How does a small helical protein grip a surface where leucines and valines lie among lysines, glutamates and an arginine? It has to cover the greasy side chains without stranding the charged ones away from water. That is the problem posed by our target, a YdhG-like domain-containing protein from an Actinomycetes bacterium. Every structure and binding effect here is a model's prediction, not an experimental finding.

The target: MAAKEIDVYLESVPEPQRSTLQEVRRRILSLLPVCEQCISYGMPAFKVEGTVIAGFAAAKTFNSYYPHSGSILDRLKTDLMGYECTRGALHFPMDQPLSKKLLKQLISAKLELALGDLALKSRIGPDELWRSYGLAGPARRALIGAGILTVGDLAQVSPQDLAQLQGIDPKALETLKKCSGTK

The starting binder, 72 residues long: SSEEKNKKLLKKFLKELKKAEKQAKQLHKNGMDPEDAKDLQRIKYIKLQIQYIKELDDNDEEEEEEKKKKKN

Predicted complex (target, then binder):
């Protein structure tokens, strides 16, 4: 049912965009083999556990990819060199699909944010989130005391600022760099 | 091959998702609040999805590009 809605959307899209967006769709589905395909805000979207993870649309002279987060495009700006971005959209050429490698980065970043948001909303709580990444008690307390409760919060903090928190040792800092996708 | 590795990875991923669903049902039967059990299942699903993507072998694209070059 939901896959037909994206089919209908793409039937109205002229070439080369139709074929290009079908290829992006195929690449997204290879990364998200268990997802719900749907239309969200009038555009193709891909949901995991009720959260929109990715979306795209055809514009008149380009395609747009929507990460559905205000921070992801800024966090990945080095890998997005050569693409035009707005705050919430990544533009790409009408006939050049986004690579699977770049889609992996975009989708992984969104999934990490969704994980953090879900953990925050659940009765499991932020302490269990940080424990699940292997952080020791002092580091977990330091993060929570600084208001860093989700992976999204972590992505907004520089490694230098993290290192200054009492309780963040070099092992914790290395772990946190991996969680945030920063070096 | 990368294709066979990715097929095995997908099968493992799907099995782990089904296992997570069964675990949540068992926790509910054992008295866990149904919303808590569902949240735990969702968290496990997203973690498994992240791991699946991380473990995917990108060589499929490289192998296809190399095949195209060899045809030329």
């Amino acid at each position: 049912m939901a896959a037909k809605e994206i089919d209908v959307y793409l039937e109205s899209v002229p070439e080369p965009q139709r074929s290009t967006l079908q290829e992006v769709r195929r690449r997204i589905l290879s990364l998200l083999p268990v997802c719900e395909q749907c239309i969200s805000y009038g555009m193709p979207a891909f949901k995991v556990e009720g959260t929109v993870i990715a979306g795209f649309a055809a514009a008149k002279t380009f395609n747009s990819y929507y990460p559905h987060s205000g921070s992801i495009l800024d966090r990945l700006k080095t890998d997005l060199m050569g693409y035009e971005c707005t705050r919430g959209a990544l533009h790409f050429p009408m006939d050049q699909p986004l690579s699977k490698k770049l889609l992996k980065q975009l989708i992984s970043a969104k999934l990490e944010l969704a994980l953090g948001d879900l953990a925050l909303k659940s009765r499991i709580g932020p302490d269990e989130l940080w424990r699940s990444y292997g952080l020791a008690g002092p580091a977990r307390r330091a993060l929570i005391g600084a208001g860093i409760l989700t992976v999204g919060d972590l992505a907004q903090v520089s490694p230098q600022d993290l290192a200054q928190l009492q309780g963040i040792d070099p092992k914790a800092l290395e772990t946190l760099k991996k969680c945030s996708g920063t070096k | 091959s990368s294709e066979e590795k990715n097929k095995k990875l997908l099968k493992k991923f799907l099995k782990e998702l089904k296992k997570a669903e069964k675990q949540a049902k068992q926790l509910h039967k054992n008295g866990m609040d149904p919303e808590d059990a569902k949240d735990l299942q969702r968290i496990k699903y997203i973690k498994l999805q992240i791991q699946y993507i991380k473990e995917l072998d990108d060589n499929d694209e490289e192998e296809e590009e190399e095949k195209k070059k060899k045809k030329n």

The binder lays its second helix across the site, with its first helix beside the target's Pro33 and Val34. Every swap is in the binder, made on the best design so far.

## Step 1

Does predicted binding get better or worse with L14S/D36Y/I46M/E61D? Worse, most likely. The binder shifts, and its Met46 trades target Leu111 for Val48. Binder Tyr36 cannot keep aspartate's salt bridge to target Arg123, and the shorter Asp61 loses a hydrogen bond to the backbone of target Lys100.

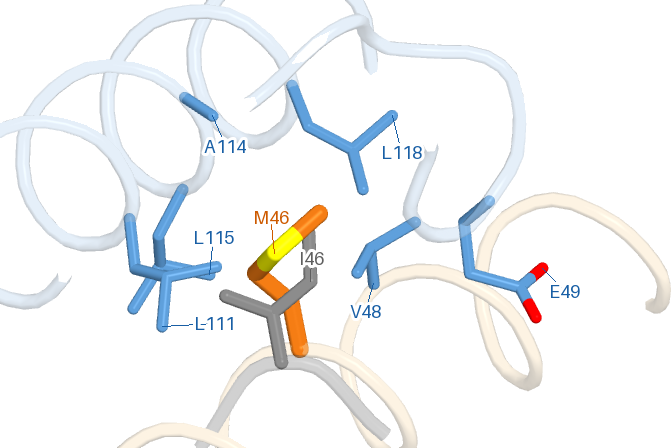
I46M near target Val48, Leu111 and Leu115, with the old side chain gray, the new one orange and the target's residues blue. Dashes in these pictures mark polar contacts in a single prediction; the text goes by what most predictions agree on, which may be fewer bonds.

## Step 2

Does F13M/I43S/I46A/E61K retain, exceed or fall short of the starting design's predicted binding? It falls short. The binder's small Ser43 only grazes target Leu115 and Leu118, its Ala46 keeps just Leu115, and its Met13 lets go of target Val34. Thinner hydrophobic cover is a plausible cause.

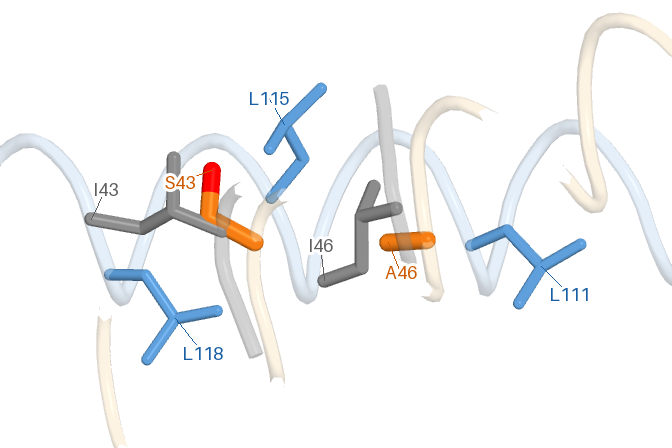
I46A and I43S by target Leu111, Leu115 and Leu118, the old binder overlaid on the new pose.

## Step 3

What does D33E/R42F/I43K/I50W do to predicted binding strength? It drops sharply. Binder Trp50 hydrogen-bonds to target Glu112, but Lys43 gives up target Leu115, perhaps because a charge suits that greasy spot poorly. In the shifted pose, binder positions 33 and 36 both lose their salt bridges to target Arg123.

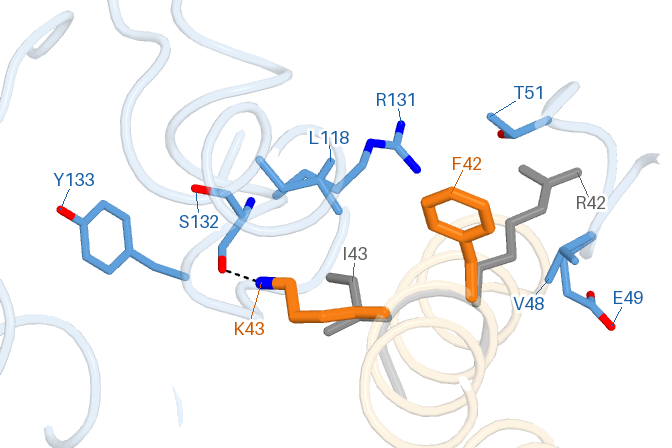
I43K and R42F near target Glu49, Leu118 and Ser132, the old binder overlaid on the new pose.

## Step 4

How does L17I/D39T/I46Y/I50L compare in expected affinity? It closely matches the starting design, which we keep. Binder Tyr46 spreads over the target's leucines and hydrogen-bonds to target Thr51 and the Val48 backbone, while binder Ile17 loses target Val34. Extra contacts need not add up to a gain.

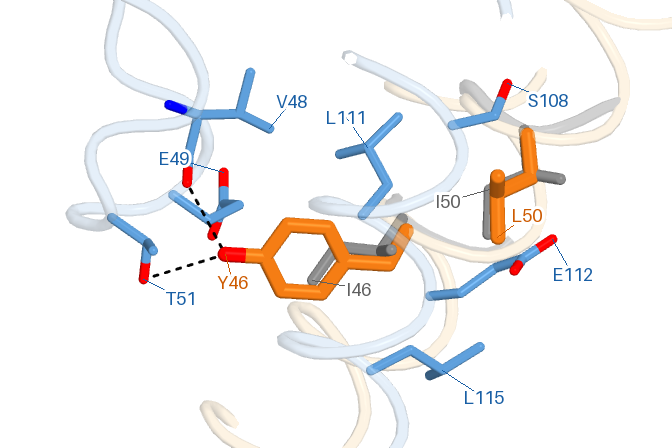
I46Y and I50L among target Val48, Thr51, Leu111 and Leu115.

## Step 5

Is F13A/R42K/I46Q/I50Q predicted to bind better or worse? Far worse, and no reliable pose emerges, so we have no new contacts to read. The binder's Phe13, Ile46 and Ile50 all covered hydrophobic target residues, a job alanine and polar glutamine probably do poorly.

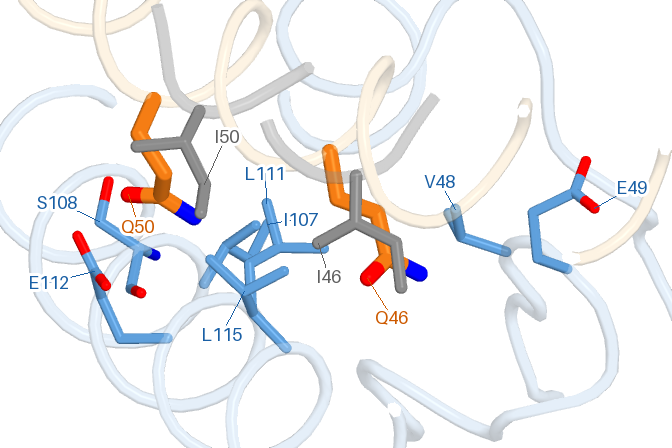
I46Q and I50Q by target Leu111 and Leu115, the variant overlaid on the earlier pose.

## Step 6

Does L40D/I50T/I53L/E61Q hold on to the predicted binding? No, it falls short. The binder's smaller, more polar Thr50 hardly reaches target Leu111, and its Leu53 keeps target Leu31 but leaves Lys104. The pose moves, breaking salt bridges to target Arg123 and Lys104.

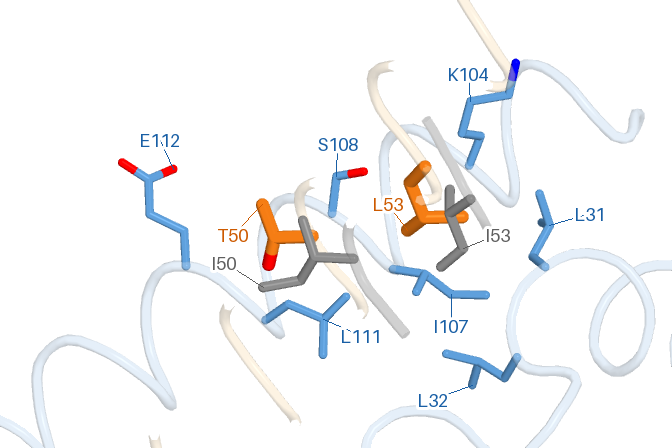
I53L and I50T near target Leu31, Lys104 and Leu111.

## Step 7

What is the impact of L14A/R42Y/I50L/D58N? Predicted binding weakens. Binder Tyr42 gains a hydrogen bond to target Thr51, but neutral Asn58 forfeits the salt bridge to target Lys104, and the shifted binder loses another to Arg123. I50L also appeared in the even result of step 4, so the other swaps are likelier suspects.

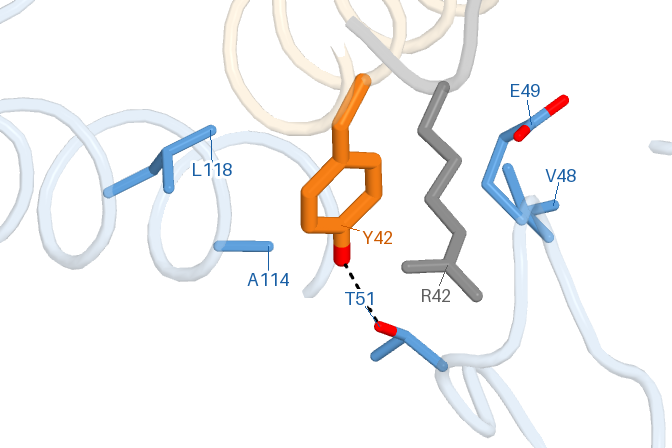
R42Y beside target Glu49, Thr51 and Leu118.

## Step 8

How does E16K/Y45I/Q49L/L56V compare in predicted affinity? It outperforms the start and becomes the best design so far. Binder Gln49 hydrogen-bonded to the backbone of target Leu31; Leu49 instead nestles against target Leu32, Pro33, Val34 and Val48. Binder Ile45 stays on target Glu49, and as the pose shifts, binder Tyr52 hydrogen-bonds to the backbone of target Ser30. Matching leucine to a greasy patch is an attractive explanation, though the four swaps cannot be separated.

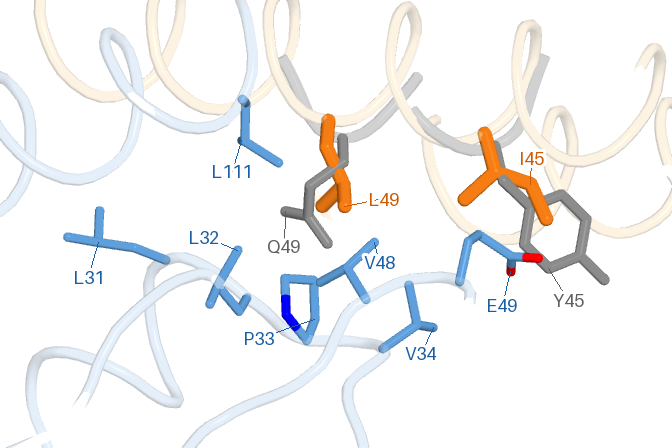
Q49L and Y45I by target Leu32, Pro33, Val34, Val48 and Glu49.

## Step 9

Better or worse with K38R/Q41R/D60E/E65K? Most likely neither, the prediction says, so we keep the step 8 design. Binder Arg41 adds a salt bridge to target Glu49, and binder Glu60 pairs with target Lys100 and Lys104 just as aspartate did. Binder positions 38 and 65 make no lasting contact.

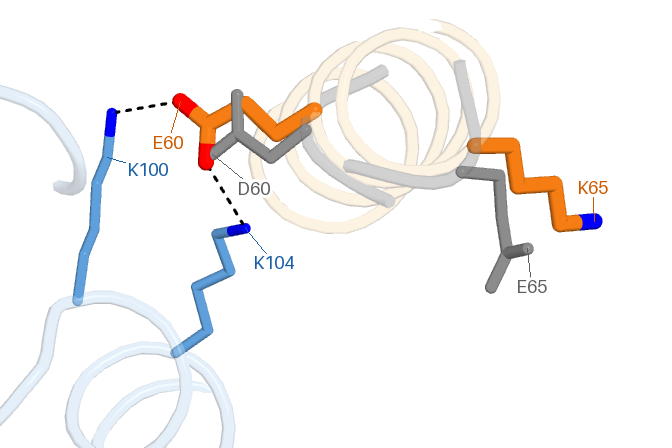
D60E and E65K, shown with target Lys100 and Lys104.

## Step 10

Does D39Q/R42V/I50Y/I53W exceed, retain or fall short of the best design so far? It is predicted to fall far short. Binder Trp53 reaches more of the target, including Ile107 and Ser108, but the pose shifts and binder Leu49 loses target Leu32 and Pro33. The large rings at binder positions 50 and 53 may lever the helix out of place.

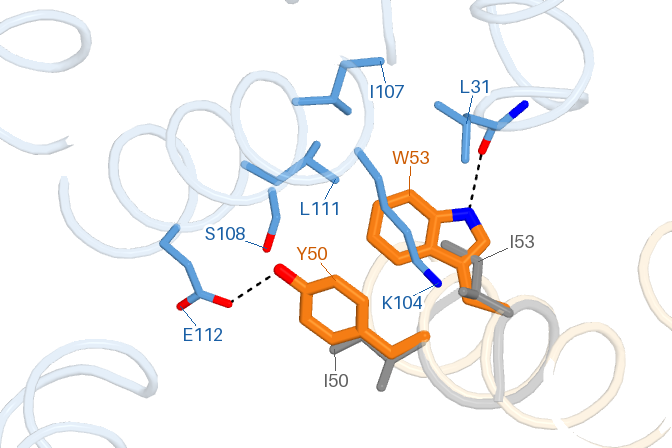
I53W and I50Y near target Leu31, Ile107 and Leu111, the old binder overlaid on the new pose.

## Step 11

What does D36Q/I43Y/Y52V/V56W do to modelled binding strength? It decreases. Binder Val52 has neither tyrosine's reach nor its hydroxyl, and loses target Leu31 and the hydrogen bond to Ser30. Binder Tyr43 exchanges target Ile124 for Ala119, while Trp56, for all its size, only brushes the target.

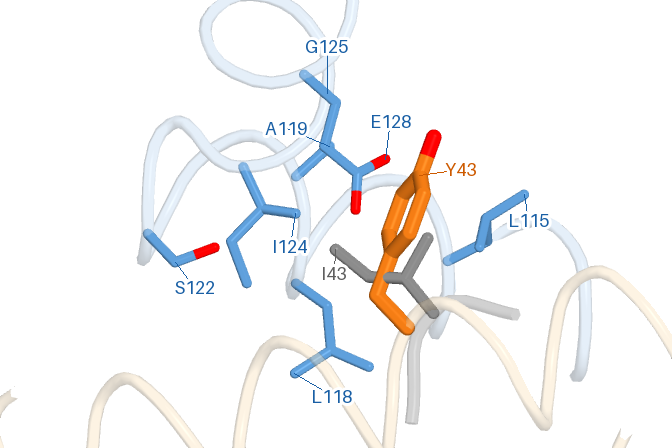
I43Y among target Leu115, Leu118, Ala119 and Ile124.

## Step 12

Where does L14G/R42W/I43H/I45Y stand in expected affinity? Far below the best design so far. The binder's Trp42 and Tyr45 both reach target Val48, while its Leu49 loses target Pro33 and Val34, which suggests crowding. Glycine may also loosen the binder's first helix.

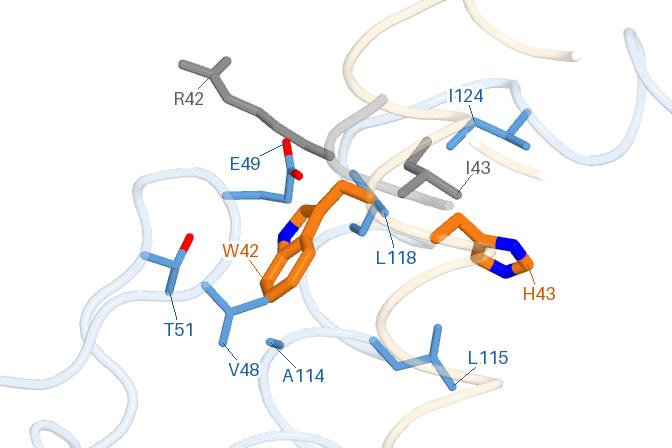
R42W and I43H by target Val48, Glu49, Leu115 and Leu118.

## Step 13

Is predicted binding better or worse with L17M/I46A/L49I/D57N? Much worse. Binder Ile49, which branches closer to the backbone than leucine, touches target Val48 and Leu111 but misses Leu32, Pro33 and Val34. Shape seems to matter as well as greasiness. The binder's Ala46 also loses target Leu111, and its Asn57 reduces a salt bridge with target Lys104 to a hydrogen bond.

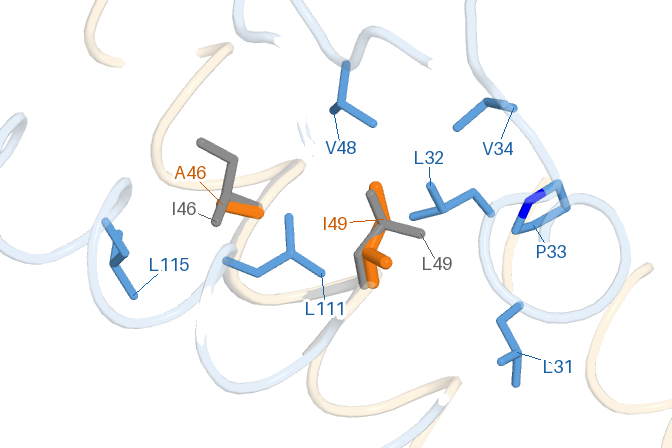
L49I and I46A near target Leu32, Pro33, Val34 and Leu111.

## Step 14

Does L17A/Q26R/Q41R/R42A retain, exceed or fall short of the predicted binding of the best design so far? It exceeds it and is carried forward. Binder Arg41 lies against target Glu49 and forms a salt bridge, while binder Ala42 gives up target Leu118 and Ala17 gives up target Val34. Q41R brought no gain in step 9's company, so trimming its neighbor may help, though the contacts do not settle it.

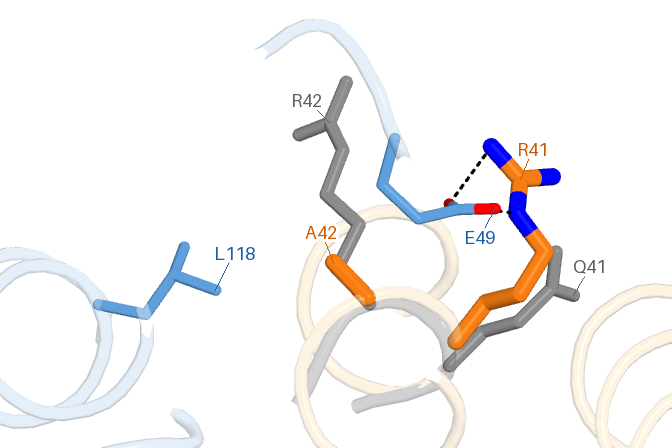
R42A and Q41R beside target Glu49 and Leu118.

## Step 15

How does L14F/D39Y/I46L/E61D affect predicted binding strength? It decreases. Binder Phe14 gains target Pro33 and Val34, but Leu46 leaves target Leu111 for Val48 and Ala114, much like methionine in step 1. The pose shifts, and binder Asp57 loses its salt bridge to target Lys104.

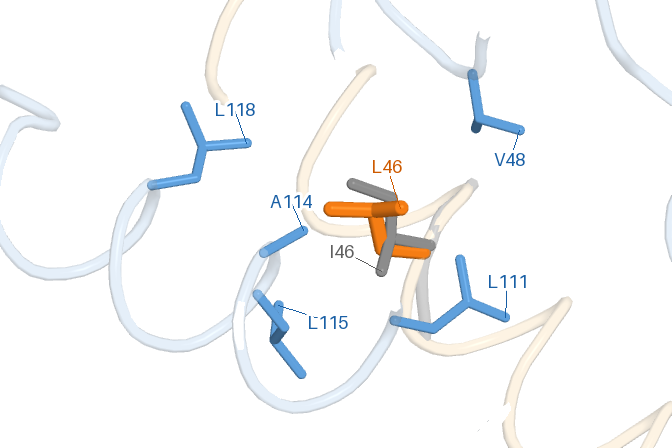
I46L among target Val48, Leu111, Ala114 and Leu115.

## Step 16

How does D33S/A42M/L49H/Y52I compare in expected affinity? It falls far short of the step 14 design. Binder His49 keeps most of leucine's neighbors and hydrogen-bonds to the backbone of target Val34, but it puts a polar ring in a greasy patch. Binder Ile52 loses target Ser30 and Leu31, and binder Ser33 drops the salt bridge to target Arg123.

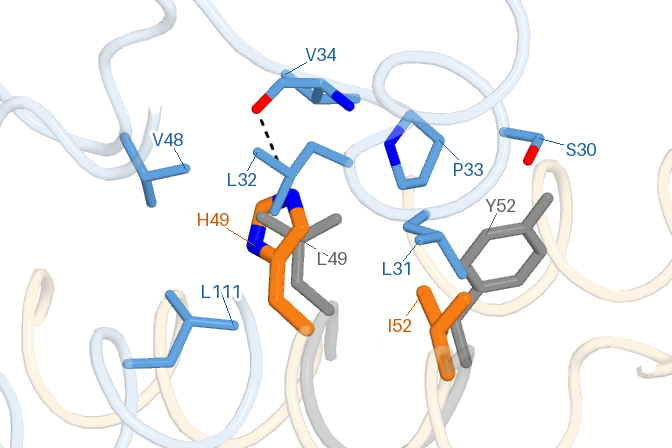
L49H and Y52I by target Ser30, Leu31, Pro33 and Val34.

## What the target asks for

The best design overall comes from step 14. It carries E16K/L17A/Q26R/Q41R/R42A/Y45I/Q49L/L56V and is predicted to bind better than the start, with a confidently modelled interface.

Its sequence: SSEEKNKKLLKKFLKKAKKAEKQAKRLHKNGMDPEDAKDLRAIKIIKLLIQYIKEVDDNDEEEEEEKKKKKN

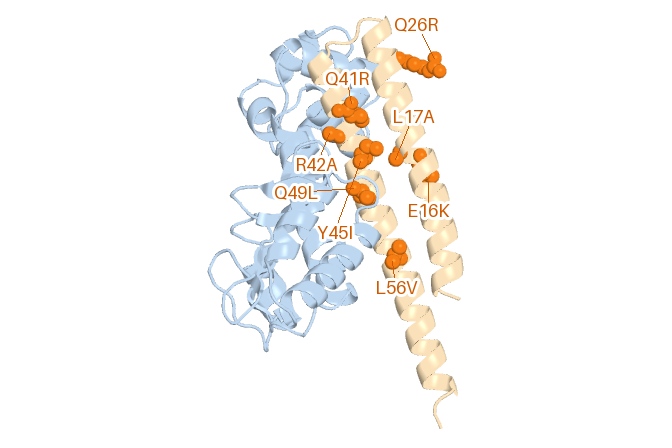
The final complex, with the target pale blue, the binder pale orange and side chains changed from the start as orange spheres.

So what does this target want? Since swaps always came in groups, each lesson is an inference. The predictions favor a hydrophobic stripe along the binder's second helix: isoleucines at 43, 46, 50 and 53 over target Leu118, Leu115, Leu111 and Leu31, and leucine at 49 against target Leu32, Pro33, Val34 and Val48. Tyrosine at 46 and leucine at 50 seem tolerable together. Binder Phe13 and Tyr52 flank target Pro33, with the tyrosine also bonding to the target's Ser30 backbone.

Around that stripe, they favor complementary charges: binder Asp33 and Asp36 for target Arg123, binder Asp57 and Asp60 for target Lys100 and Lys104, and binder Arg41, beside a small Ala42, for target Glu49. They disfavor small or polar residues within the stripe, large rings at binder positions 42, 50 and 53, and new contacts that come at the cost of Leu49's fit.